The surface this nanobody covers is a mostly helical patch on a helix-turn-helix protein from Moorella. It combines a few hydrophobic side chains near the start of the target's chain with several positively charged lysines and arginines. Every structure and outcome here comes from a prediction model, and no binding has been measured.

Target sequence: MRVELFKARKAKGLTQEKVALAVGIDRTVYTRIERGVRIPTVDVAIKIASLLGKQVEEIFLLENVHETHNFIGTLIPSGTEGK

Starting nanobody: QVQLVESGGGLVQVGGSLRLSCVVSGSSIDNYHTGWYRQAPGKRREMVADIEDDGDIYYAGSVKGRFTISRDNAKKTSYLQMNNVKPEDTGVYYCRLISYGDYWGQGTQVTVSS

Co-folded model of the target and the binder:
Amino acid sequence: MRVELFKARKAKGLTQEKVALAVGIDRTVYTRIERGVRIPTVDVAIKIASLLGKQVEEIFLLENVHETHNFIGTLIPSGTEGK
Amino acid sequence: QVQLVESGGGLVQVGGSLRLSCVVSGSSIDNYHTGWYRQAPGKRREMVADIEDDGDIYYAGSVKGRFTISRDNAKKTSYLQMNNVKPEDTGVYYCRLISYGDYWGQGTQVTVSS
């Protein structure tokens, strides 16, 4: 789940369907991007961020907190939890 | 103060069923994301199912057709009905709620035995 993306969409009062329509992608593609199970292309990420009045790094950064933890959880814990 | 309390975990035989519950306490929360995640030993935590704020439901491919997520807003409770369980479903199950904050439950162990 991309928490900052979810919050930014909610702050604009938009549904997932409305965001998908506005950026020109399928609703299923958008819902998977917001869920963090799909990585957007650079173009799609920029369009979503622009629509929501956010910087790309504000809404797409740190989406790999659990992935980073598992990857380096045997060596170095991530300090990015709780965002 | 929002708290999430999972219940319903335990030992279940292969092909059996189990129902997990997650009770939200501490405040009134509307239009929120609720999800169930799991972590098997040596694996990363993964989303199993969720319900978005607009009612859209997602299932991970590994559980689709076997698990059902539901939400009772009046009881502030979410449920994960696990049917036809498999050994790969073994792990710690966490509920999550996203609204003004991002909240996790403590986790409940599910162990699938043959």

Residues are numbered sequentially along each chain, without an antibody numbering scheme. At the start, the binder's His33 in CDR1 and Ile98 in CDR3 lie against the target's Met1 and Phe6, while acidic residues in CDR2 pair with the target's Arg9, Lys10, Arg27 and Arg35. Each mutant is built from the current lead, the best design up to that point, and compared with it.

## Mutant 1: D54N and G101D

The binder's Asp54 in CDR2 only grazes the target's Gln16, and Gly101 in CDR3 just reaches the target's Lys7. With D54N and G101D together, predicted binding goes up, and this mutant becomes the current lead.

Asn54 stays at the margin, but Asp101 forms a salt bridge with Lys7. The pose shifts too: the binder's Tyr32 settles against Lys10 and its Glu52 pairs with Arg35, while its Met47 and Asp50 lose packing contacts. The new charge pairs may explain the gain, though neither edit can be credited alone.

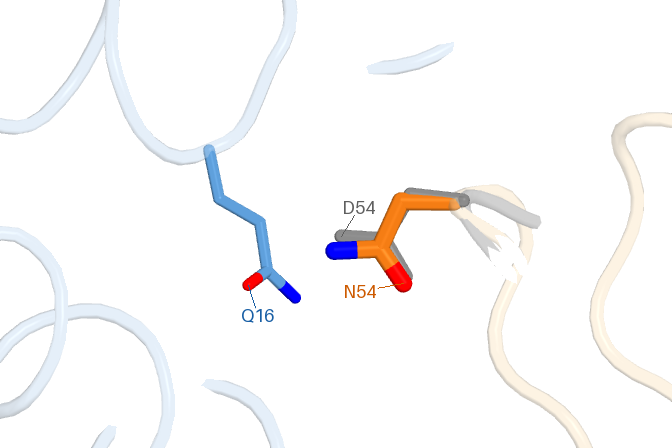
D54N near the target's Gln16, with the old binder laid onto the new pose, the old side chain gray, the new one orange and target residues blue. Throughout, dashed lines are the polar contacts of just the one model drawn; the text goes by what most predictions agree on, which may be fewer bonds.

## Mutant 2: Y58Q and Y59M

In CDR2, the binder's Tyr58 rests on the target's Arg35 and Leu75, and Tyr59 brushes Thr74. Assessed against the current lead, the mutant with Y58Q and Y59M is predicted to bind far worse.

The model cannot place it with confidence, so there are no new contacts to read. Losing the broad ring at position 58 is a plausible cause, but the second edit could also contribute.

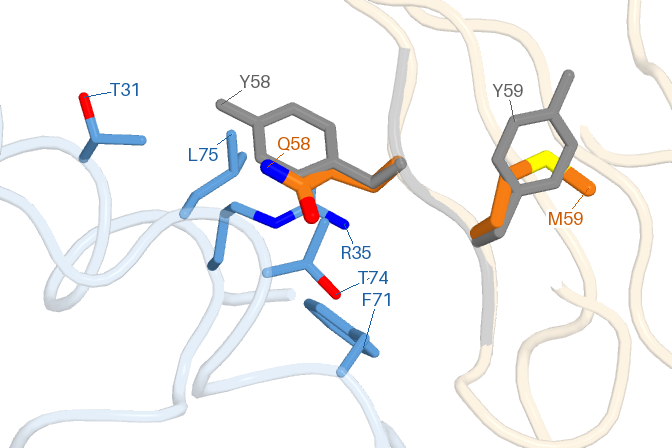
Y58Q and Y59M overlaid on the lead's pose, near the target's Arg35, Thr74 and Leu75.

## Mutant 3: N54L

N54L puts a hydrophobic side chain in place of the binder's Asn54, which has only glancing contact with the target's Gln16. By the model's reckoning, this is a much weaker binder than the current lead.

No reliable pose emerges, and such a marginal contact does not explain the loss. Asparagine and aspartate both suit tight turns, so leucine may disturb the shape of CDR2.

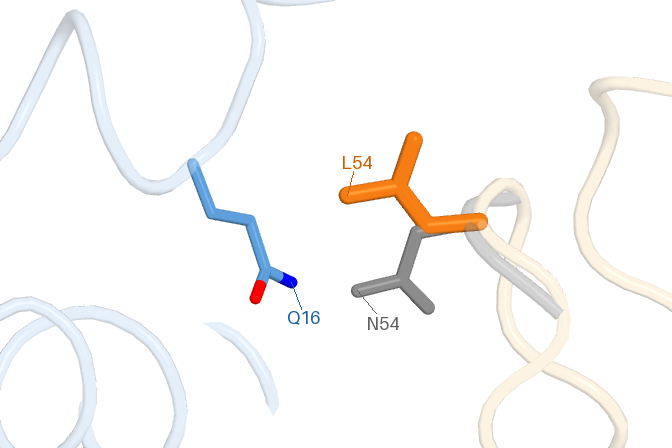
N54L overlaid on the lead's pose, beside the target's Gln16.

## Mutant 4: Y58E

Y58E swaps the binder's Tyr58, which lies on the target's Arg35 and Leu75, for an acid. Predicted binding after this edit is sharply reduced.

The mutant has no dependable placement. Glutamate could in principle pair with Arg35, but the chance of a salt bridge seems a poor substitute for a ring that can lie along both an arginine and a leucine.

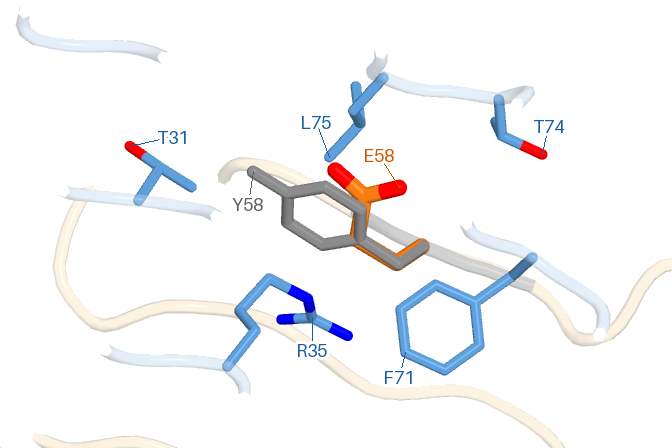
Y58E overlaid on the lead's pose, near the target's Thr31, Arg35 and Leu75.

## Mutant 5: D56Q and R96Y

In the current lead, Asp56 in CDR2 sits just within reach of the target's Arg27, and Arg96 in CDR3 forms a salt bridge with the target's Glu67. With D56Q and R96Y, the modelled grip is far looser than before.

The model finds no convincing complex. Each edit removes a charge that faces an opposite one on the target, so either or both could be responsible.

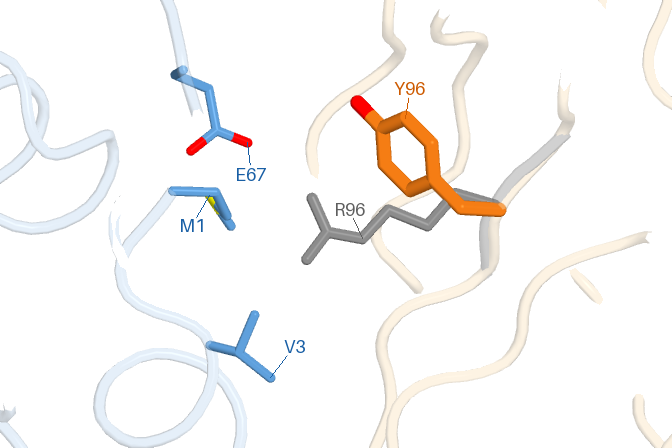
R96Y overlaid on the lead's pose, with the target's Met1, Val3 and Glu67.

## Mutant 6: S99R

S99R enlarges a CDR3 serine that lightly touches the target's Phe6 and Lys7. Judged against the current lead, the mutant's predicted hold is much looser.

Its position on the target is uncertain. Arginine may be too bulky here, and it would bring positive charge close to Lys7.

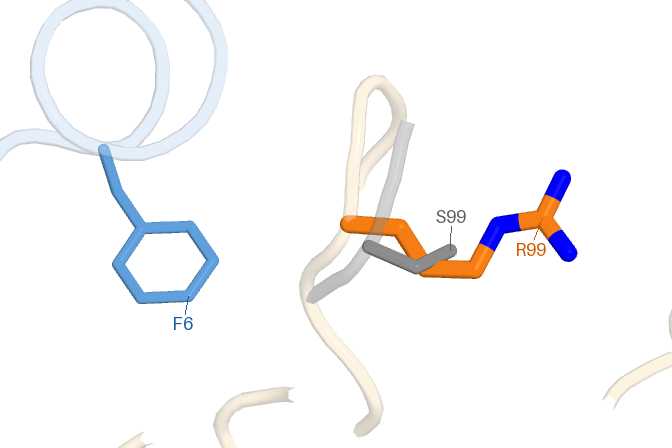
S99R overlaid on the lead's pose, next to the target's Phe6.

## Mutant 7: D101T

D101T replaces the binder's Asp101, the salt-bridge partner of the target's Lys7, with a neutral residue. Predicted binding moves down, and the current lead stays.

Thr101 merely skims Lys7. The pose shifts and brings the binder's Tyr100 onto the target's Lys10 and Ala11, but that packing apparently fails to make up for the lost charge pair in this design.

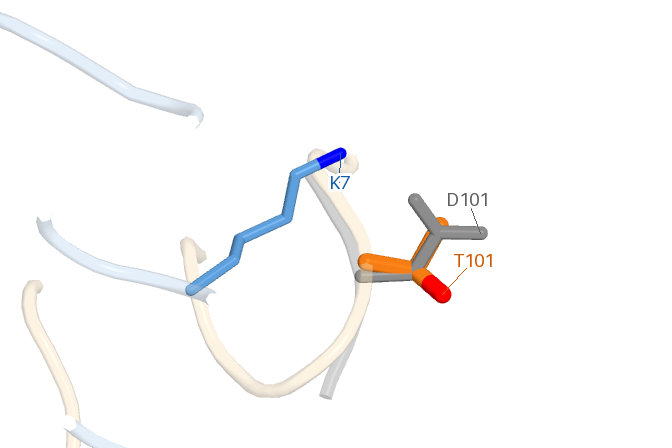
D101T beside the target's Lys7, with the old binder laid onto the new pose.

## Mutant 8: Y32Q and H33V

In CDR1, the binder's Tyr32 leans on the target's Lys10, and His33 covers Met1 and Phe6. Set against the current lead, the mutant with Y32Q and H33V is judged far worse in predicted binding.

No trustworthy pose results. Two neighbouring rings disappear at once, which probably strips packing surface from CDR1, though their shares cannot be separated.

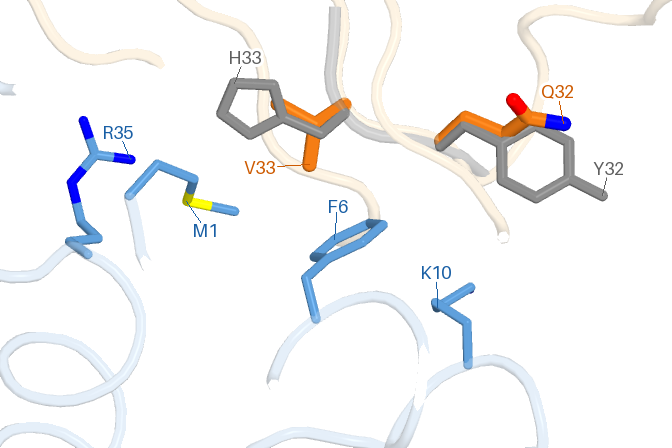
Y32Q and H33V overlaid on the lead's pose, near the target's Met1, Phe6 and Lys10.

## Mutant 9: Y58S

Y58S shrinks the binder's Tyr58, still against the target's Arg35 and Leu75, to a small side chain that also carries a hydroxyl. The model rates this mutant a much weaker binder than the current lead.

Again it cannot settle on a pose. Serine, glutamate and glutamine (the last alongside another edit) all fare badly here, which suggests that tyrosine contributes through its ring and that a polar group alone is not enough.

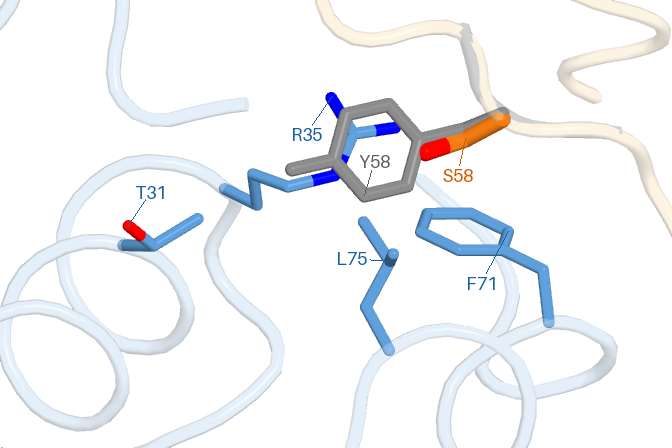
Y58S overlaid on the lead's pose, near the target's Thr31, Arg35 and Leu75.

## Mutant 10: E52W

The binder's Glu52 in CDR2 forms a salt bridge with the target's Arg35, but also sits near the like charge of Glu34. After E52W, computed binding is improved, and this mutant becomes the current lead.

Trp52 spans the target's Met1, Phe6, Glu34 and Arg35. As the pose shifts, the binder's Ile98 gains contact with Lys7, and its Asp53 is no longer close to Glu34. Salt bridges are given up as well, including those from the binder's Asp50 to Arg35 and Arg96 to Glu67. Broad packing and less repulsion from Glu34 seem to outweigh them.

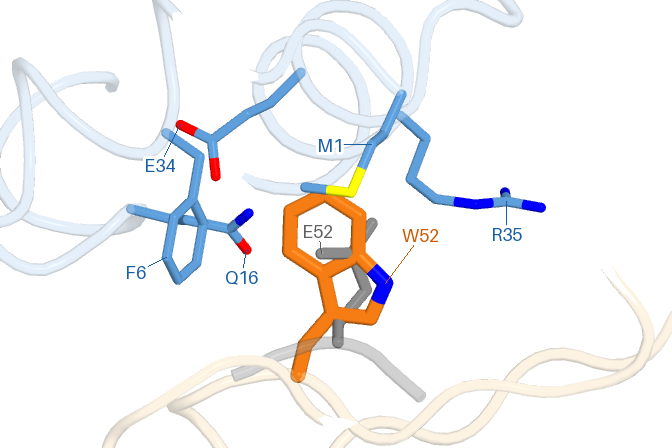
E52W among the target's Met1, Phe6, Glu34 and Arg35.

## Mutant 11: H33Y

H33Y exchanges the binder's His33, which sits on the target's Met1 and Phe6, for a larger ring. The predicted grip is tighter than before, so the edit joins the current lead.

Tyr33 touches the same two residues, so no new partner explains the gain. A bigger, less polar ring probably covers this hydrophobic pair more fully.

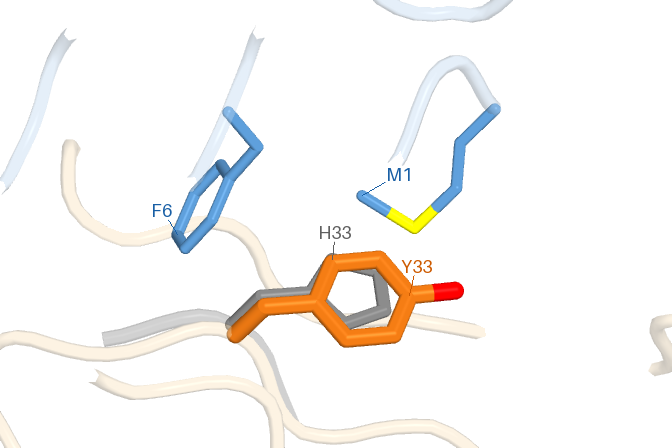
H33Y against the target's Met1 and Phe6.

## Mutant 12: D101G

D101G restores the starting glycine in place of the binder's Asp101, which by now only grazes the target's Lys7. Compared with the current lead, the modelled hold is neither appreciably firmer nor looser, and the lead keeps Asp101.

Gly101 is just as marginal a contact. The earlier salt bridge is already absent from this pose, so there is presumably little to lose. The worth of a side chain can change as the rest of the interface moves.

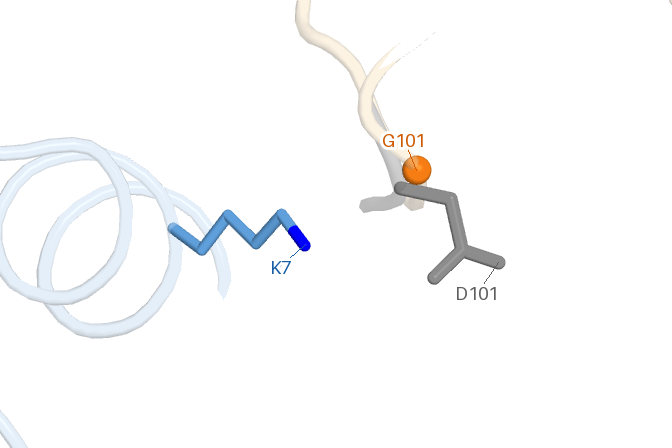
D101G beside the target's Lys7.

## Mutant 13: W52D

W52D puts a short acid in place of the binder's Trp52, which covers the target's Met1, Phe6, Glu34 and Arg35. Predicted binding drops steeply.

Asp52 makes a hydrogen bond to Gln16 and a salt bridge with Arg35, and in the shifted pose the binder's Tyr33 forms hydrogen bonds to Gln16 and Glu34. Yet position 52 no longer reaches Met1 or Phe6, the binder's Tyr32 leaves Lys10, and its Ile98 leaves Lys7. The added polar contacts appear unable to replace that packing.

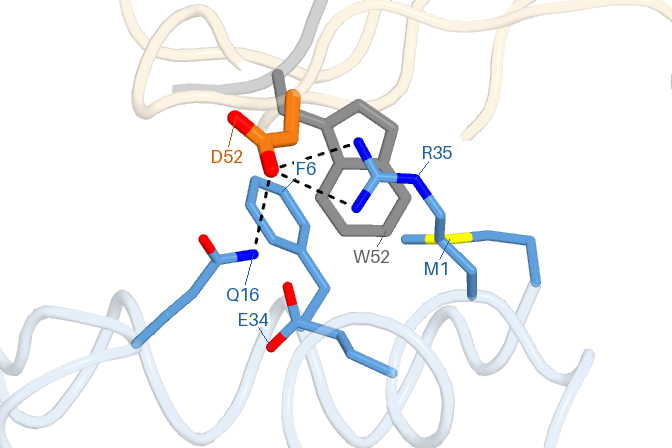
W52D with the target's Met1, Phe6, Gln16, Glu34 and Arg35.

## Mutant 14: I98K and D102T

In CDR3, the binder's Ile98 nestles among the target's Met1, Val3, Phe6 and Lys7, while Asp102 rests on Val3. Weighed against the current lead, the mutant with I98K and D102T comes out far worse in predicted binding.

The model offers no credible pose. Lysine would put a positive charge in a largely hydrophobic spot beside Lys7, a likely problem, although D102T may share the blame.

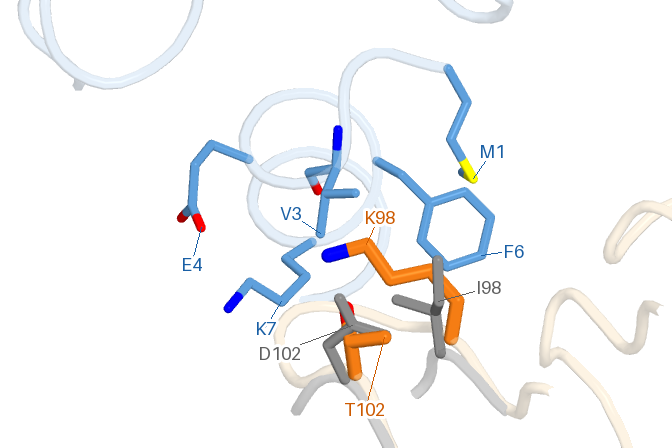
I98K and D102T overlaid on the lead's pose, near the target's Met1, Val3, Phe6 and Lys7.

## Mutant 15: Y33F

Y33F removes the hydroxyl from the binder's Tyr33, whose ring lies on the target's Met1 and Phe6. By the model's estimate, this is about as good a binder as the current lead, which keeps its tyrosine.

Phe33 makes the same contacts. That points to the six-membered ring as the advantage over histidine, with the hydroxyl adding little.

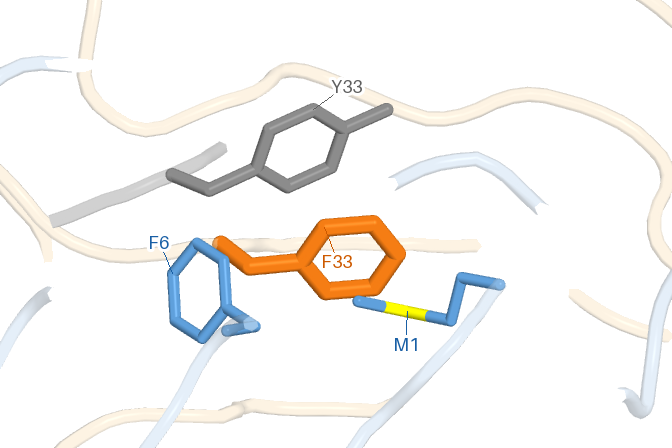
Y33F against the target's Met1 and Phe6.

## Mutant 16: W52I

W52I substitutes a smaller hydrophobic residue for the binder's Trp52, which stretches from the target's Met1 and Phe6 to Glu34 and Arg35. Predicted binding is reduced, and the current lead stays.

Ile52 packs only against Arg35. In the shifted pose, the binder's Asp50 regains its salt bridge with Arg35 and Tyr58 meets Thr31, but Asp53 moves back near Glu34 and Ile98 loses Lys7. Hydrophobicity alone seems insufficient without the reach of tryptophan's flat double ring.

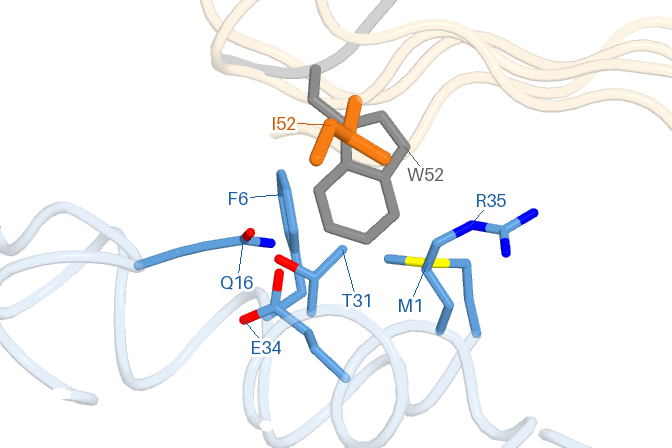
W52I with the target's Met1, Phe6, Thr31, Glu34 and Arg35.

## Mutant 17: Y33S and D53N

The binder's Tyr33 covers the target's Met1 and Phe6, while Asp53 touches Phe6 and forms salt bridges with Arg9 and Lys10. With Y33S and D53N, the expected grip is far looser than before.

The complex cannot be modelled with confidence. One edit removes a ring and the other a well-paired charge, and either loss could account for the result.

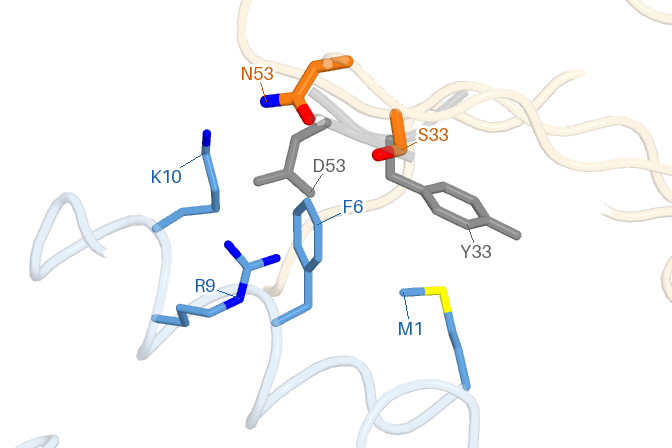
Y33S and D53N overlaid on the lead's pose, near the target's Met1, Phe6, Arg9 and Lys10.

## The final design

The best design overall is mutant 11, which carries H33Y, E52W, D54N and G101D. It is predicted to bind far better than the starting nanobody, and its interface is modelled with confidence.

Final sequence: QVQLVESGGGLVQVGGSLRLSCVVSGSSIDNYYTGWYRQAPGKRREMVADIWDNGDIYYAGSVKGRFTISRDNAKKTSYLQMNNVKPEDTGVYYCRLISYDDYWGQGTQVTVSS

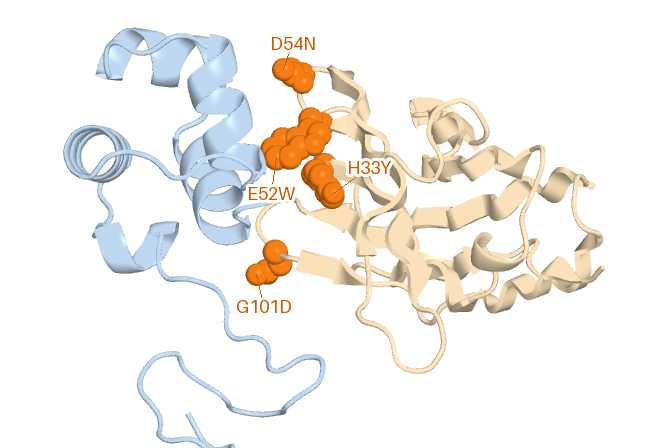
The whole final complex, with the target pale blue, the binder pale orange and side chains that differ from the start as orange spheres.

## What this target wants

The predictions favor broad packing over the target's Met1 and Phe6. On the binder, that means tryptophan at 52, reaching across to Glu34 and Arg35, and tyrosine or phenylalanine at 33. Hydrophobic Ile98 completes the cover, and Tyr58 supplies another ring against Arg35.

Around this core, the modelled interface pairs the binder's Asp53 with Arg9 and Lys10, and its Asp56 with Arg27, while Tyr32 and Tyr100 lie along Lys10. These look worth keeping, though none is tested by a single edit, and neither is Ile98. An acid at 101 appears useful only when the pose lets it pair with Lys7.

The predictions argue against acids or a smaller hydrophobic residue at 52, polar replacements for the ring at 58, leucine at 54, and bulky positive side chains in CDR3 near the target's Lys7. Despite all the charge on this surface, they favor keeping the hydrophobic patch covered even when that costs a salt bridge.